Shaping a minibinder against the sulfurtransferase GlpE

How does a helical binder grip a surface that mixes small side chains, greasy patches, exposed backbone and charges of both signs? It has to cover the nonpolar parts without crowding them, while giving partners to the polar groups it screens from water. That was the problem posed by this site on the thiosulfate sulfurtransferase GlpE from Eubacteriales. The structures and every shift in binding described here came from computation, and none was checked by experiment.

Target sequence: MNGNWPLEITFENLDQMPPGLYLDIRDKASYLAGHHPRFMHAPLDQIGLWSKQLDRSRPIYLVCEHGDRAKAVALKLREQGYQAFSLIGGMYQYAMTFNPLYY

Starting 92-residue binder: DDDEEAPEVLEALLKRYAEVTEVAVRRLERVPDDPEKRERVLKFLRVFRKRTGERFAAYLAEVGDEEDREHYQEEMRKRNAKMDEVIERGEQ

The binder met the target with its first two helices. Each step mutated the parent sequence, meaning the best design up to that point, and was compared with it. Residues belong to the binder unless labelled as the target's.

Step 1. Y59W changed a helix 2 tyrosine that only grazed target L32. Predicted affinity rose, and the mutant became the parent sequence. The tryptophan rested against L32, probably because its larger ring system could reach across a gap that tyrosine left open.

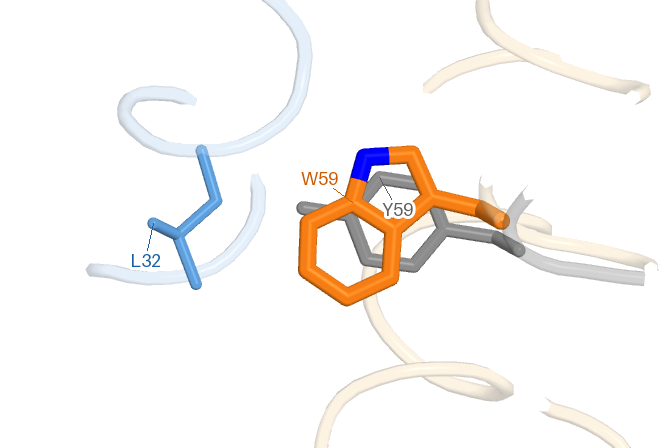
Y59W beside target L32, with the old side chain in gray, the new one in orange and target residues in blue. In every panel, a dashed line is a polar contact in that particular model; the discussion ignores those that don't recur across predictions.

Step 2. L13Y/W59Y replaced a helix 1 leucine lying against target A33 and the tryptophan on target L32. The pair underperformed in silico and was dropped. Y13 kept the A33 contact and hydrogen-bonded to that residue's backbone, but Y59 hardly reached L32, and R55 lost its bond to the backbone of target Y103. Either loss could have outweighed the new bond, and this step could not separate the mutations.

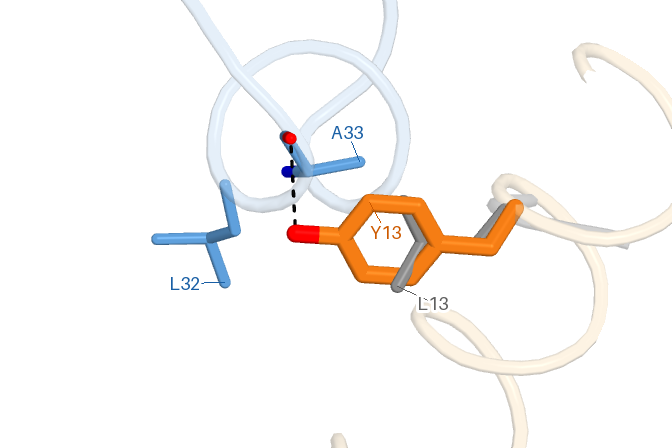
L13Y, shown with target L32 and A33.

Step 3. A12V enlarged a helix 1 alanine that touched target A29. The result was a better predicted binder, so it was carried forward. Valine covered target A29, S30 and A33, and E5 gained contact with target L32. Its branched side chain seemed to suit this stretch of small residues well enough to offset R16 losing its hold on target A33 and V20 leaving target Y92.

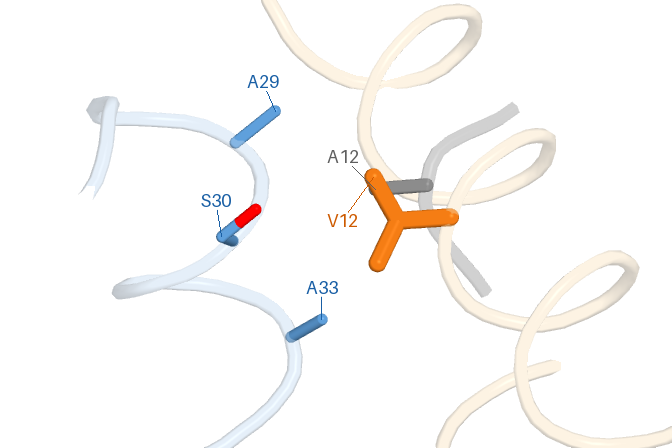
A12V with target A29, S30 and A33.

Step 4. V20M lengthened a helix 1 valine that now had no consistent partner on the target. Predicted affinity stayed about level, and the parent sequence was retained. Methionine did reach target M96. Confining a flexible side chain has a cost, which may have cancelled the benefit of the contact.

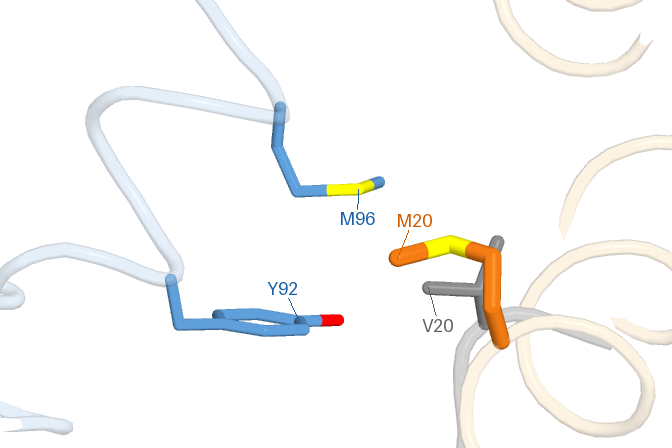
V20M with target Y92 and M96.

Step 5. R16V replaced a helix 1 arginine that formed a salt bridge with target E65, hydrogen-bonded to the backbone of target S30 and leaned on target Y103, though it also sat near the positive target R26. The mutant was a poorer predicted binder and was set aside. Valine kept only the Y103 contact, and R55 lost its bonds to the backbone of target L101 and Y103. The arginine's polar interactions were apparently worth more than relief from the nearby like charge.

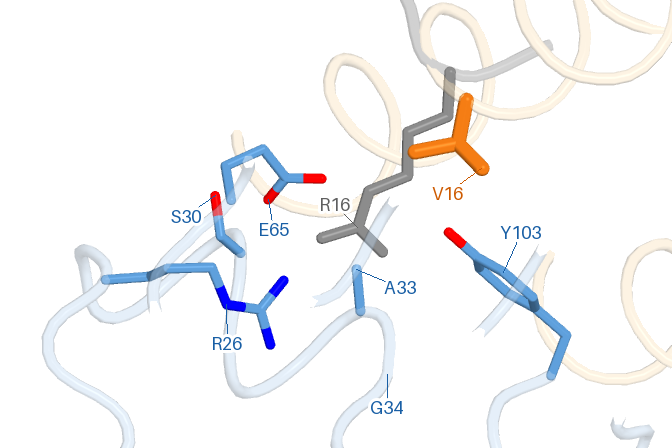
R16V among target R26, S30, A33, G34, E65 and Y103.

Step 6. V23G/R55K altered a helix 1 valine that skimmed target Y92 and M96, and a helix 2 arginine bonded to the backbone of target A33, L101 and Y103. Together they outperformed the parent sequence in silico, and both were kept. G23 remained marginally near Y92, while K55 held the bonds to A33 and Y103 but not L101. These contacts did not explain the gain, especially as glycine usually destabilizes a helix, and neither mutation was tested alone.

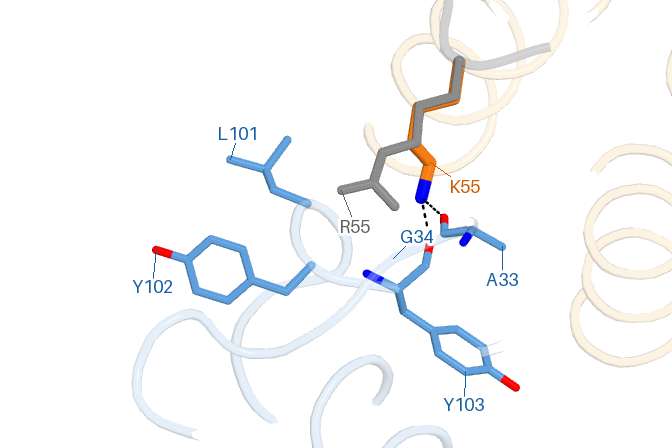
R55K with target A33, G34, L101, Y102 and Y103.

Step 7. R16M put a long, uncharged side chain in place of the arginine linking target E65, S30 and Y103. Predicted affinity fell sharply, and the arginine stayed. Methionine lay against Y103 but could form neither the salt bridge nor the backbone bond. New contacts from V20 and R27 to target M96 did not compensate, suggesting that length alone could not replace the charged tip.

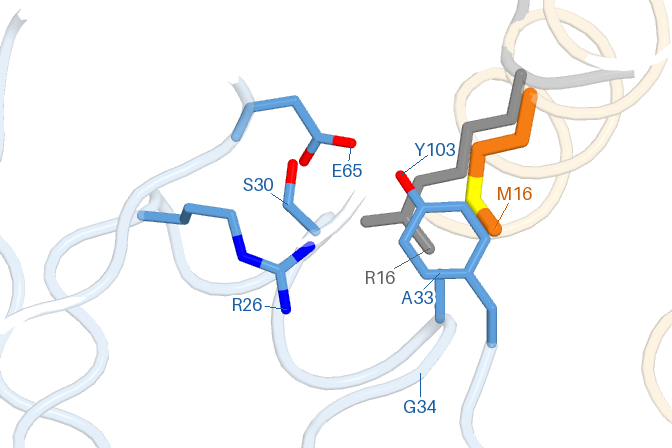
R16M among target R26, S30, A33, G34, E65 and Y103.

Step 8. V9W changed a helix 1 valine nestled against target A29, L32 and A33. This design underperformed badly in silico and was discarded. Tryptophan touched the same residues, and V47 picked up target L101, but E5 lost its salt bridge and packing with target K28, along with its L32 contact. The bulky ring probably pushed the start of the helix out of position.

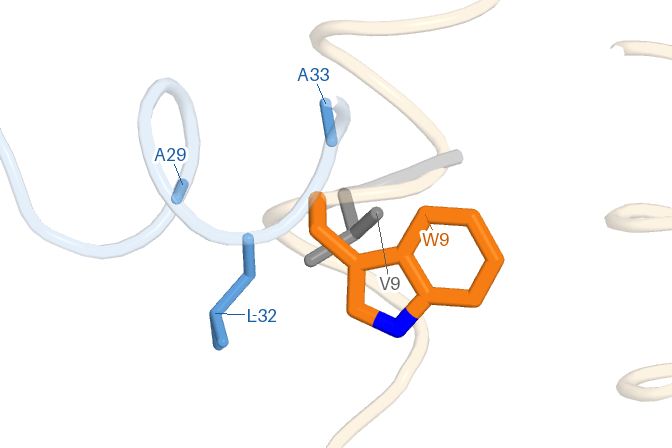
V9W with target A29, L32 and A33.

Step 9. V12H exchanged the valine covering target A29, S30 and A33 for histidine. It was a much poorer predicted binder, leaving the parent sequence unchanged. Histidine hydrogen-bonded to S30 but gave up the valine's packing. A polar ring was likely a poor fit where a compact hydrocarbon had sat closely.

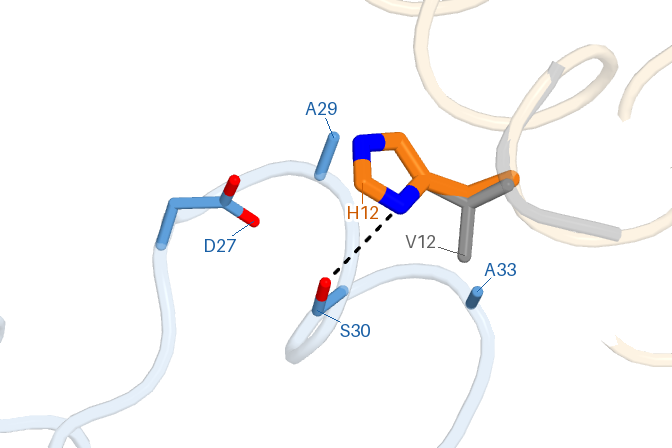
V12H with target D27, A29, S30 and A33.

Step 10. W59Y, this time alone, replaced the tryptophan resting on target L32. Down went the predicted affinity, and W59 was retained. Tyrosine again made only glancing contact with L32. This agreed with step 1 and suggested that the same reversion contributed to the loss in step 2.

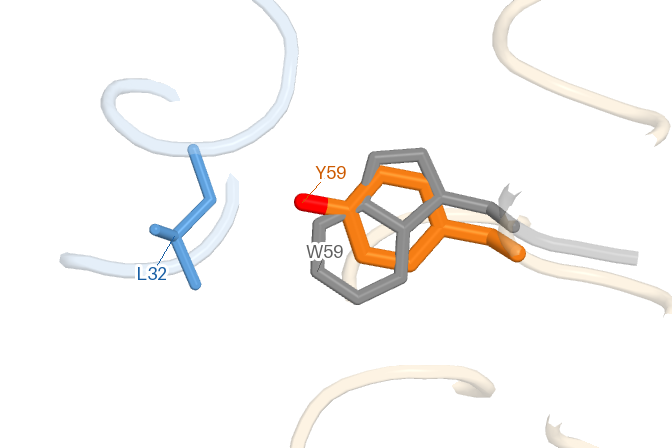
W59Y beside target L32.

Step 11. F44M changed a helix 2 phenylalanine that sat against target A95, M96 and P100. The mutant outperformed in silico and became the parent sequence. Methionine kept M96 and P100 but let go of A95. Meanwhile V20 gained contact with target M96 and Y103, and R27 bonded to the M96 backbone. Trading a rigid ring for a flexible chain may have let helix 1 settle closer.

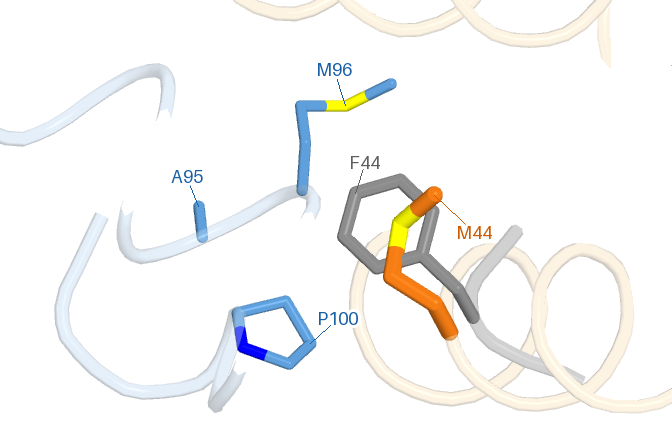
F44M with target A95, M96 and P100.

Step 12. V20M was tried again, now that the valine touched target M96 and Y103. The mutant and parent sequence were roughly equal as predicted binders, so valine stayed. Methionine added target Y92 and A95 to those contacts, but R27 lost its bond to the M96 backbone. The gain and loss may have balanced; as in step 4, more contact brought no clear advantage.

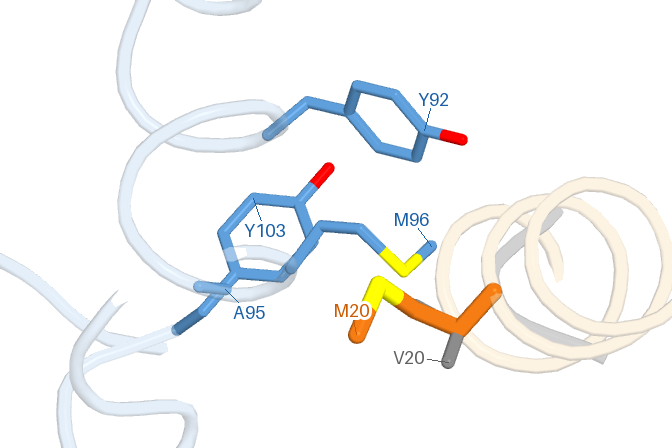
V20M with target Y92, A95, M96 and Y103.

Step 13. R16M was repeated alongside M44, with the arginine still engaging target E65, S30 and Y103. Predicted affinity fell, and the mutation was rejected. Methionine touched target Y92 instead, and the interface rearranged: V20, M44 and L45 met target F98, while V20 left target Y103 and both R27 and M44 lost packing with target M96. As with the earlier replacements, nonpolar contacts seemed unable to make up for the missing salt bridge and hydrogen bond.

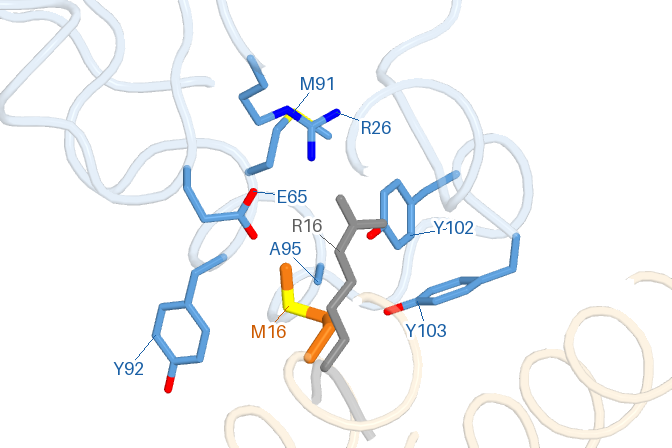
R16M among target R26, E65, M91, Y92, A95, Y102 and Y103.

Step 14. K15R swapped a helix 1 lysine that made no lasting contact with the target. Performance in silico was essentially unchanged, and lysine was kept. Arginine found no partner either, so exchanging one positive side chain for another probably mattered little here.

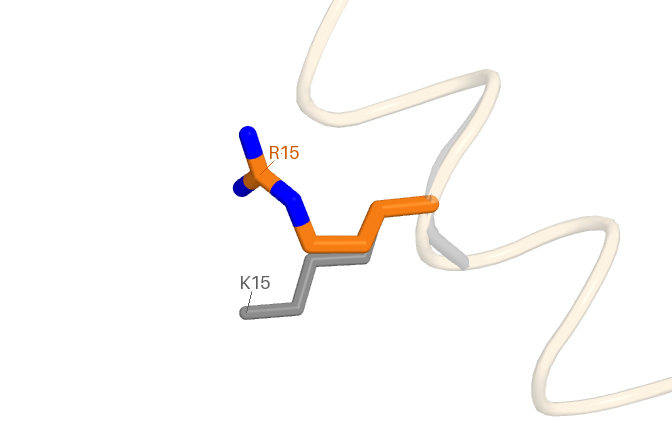
K15R, with no target residue close enough to be drawn.

Step 15. R51K changed a helix 2 arginine lying along target L101. Predicted affinity barely moved, and the parent sequence stood. Lysine made the same contact, presumably because both side chains offer a hydrocarbon stem for a leucine to rest against.

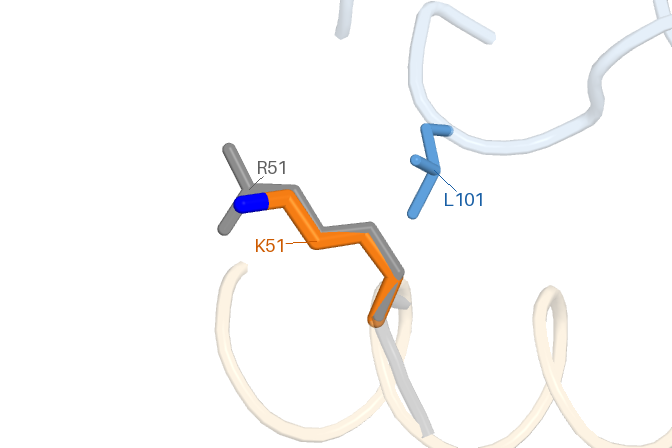
R51K beside target L101.

Step 16. E19K/R27N replaced two helix 1 residues: a glutamate hydrogen-bonded to target H66, and an arginine that lay against target M96 and bonded to its backbone. The double mutant performed about as well as the parent sequence in silico and was not adopted. Both hydrogen bonds disappeared, leaving K19 just brushing target Y92 and N27 just brushing M96. Those bonds may have contributed little, although opposing effects of the two mutations could not be excluded.

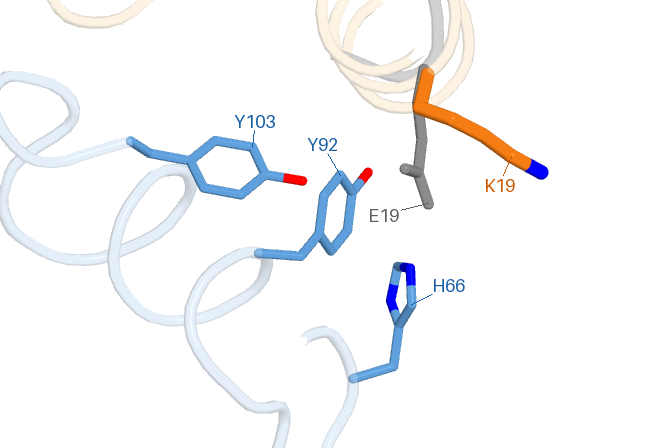
E19K with target H66, Y92 and Y103.

The best design overall came from step 11 and carried A12V/V23G/F44M/R55K/Y59W. It was a far better predicted binder than the starting design, and its interface was modelled with confidence.

Final sequence: DDDEEAPEVLEVLLKRYAEVTEGAVRRLERVPDDPEKRERVLKMLRVFRKRTGEKFAAWLAEVGDEEDREHYQEEMRKRNAKMDEVIERGEQ

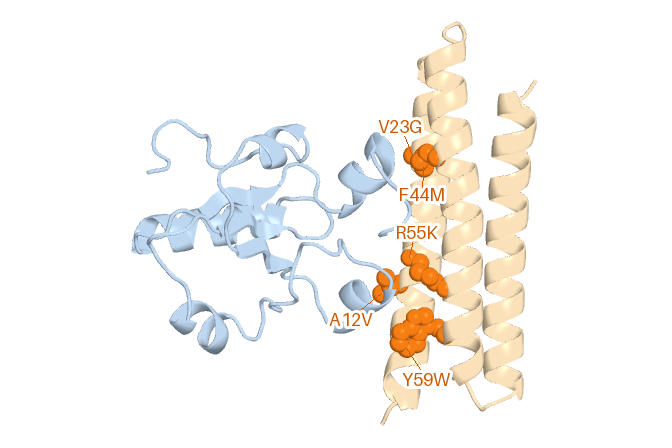
The whole final complex, with the target in pale blue, the binder in pale orange and side chains that differ from the start as orange spheres.

So what did this target want? Around target A29, S30, L32 and A33, the predictions favored closely fitted nonpolar side chains: valines at binder positions 9 and 12, with L13 alongside, and a tryptophan at 59 long enough to reach L32. The E5 salt bridge to target K28 bordered that patch. The main polar anchor appeared to be R16, which paired with target E65 and the S30 backbone and was preferred to every replacement tried.

Around target M96, P100 and L101, the predictions favored flexible methionine over phenylalanine at 44, supported by nonpolar contacts from V20, V47 and F48. Position 55 supplied a positive hydrogen-bond donor to the backbone of target A33 and Y103, though lysine there was only tested together with G23. Positions 15, 20 and 51 tolerated conservative changes, and 19 and 27 tolerated a joint swap. The things to avoid, by these predictions, were a bulky ring at 9, a polar ring at 12, an uncharged side chain at 16 and the shorter tyrosine at 59.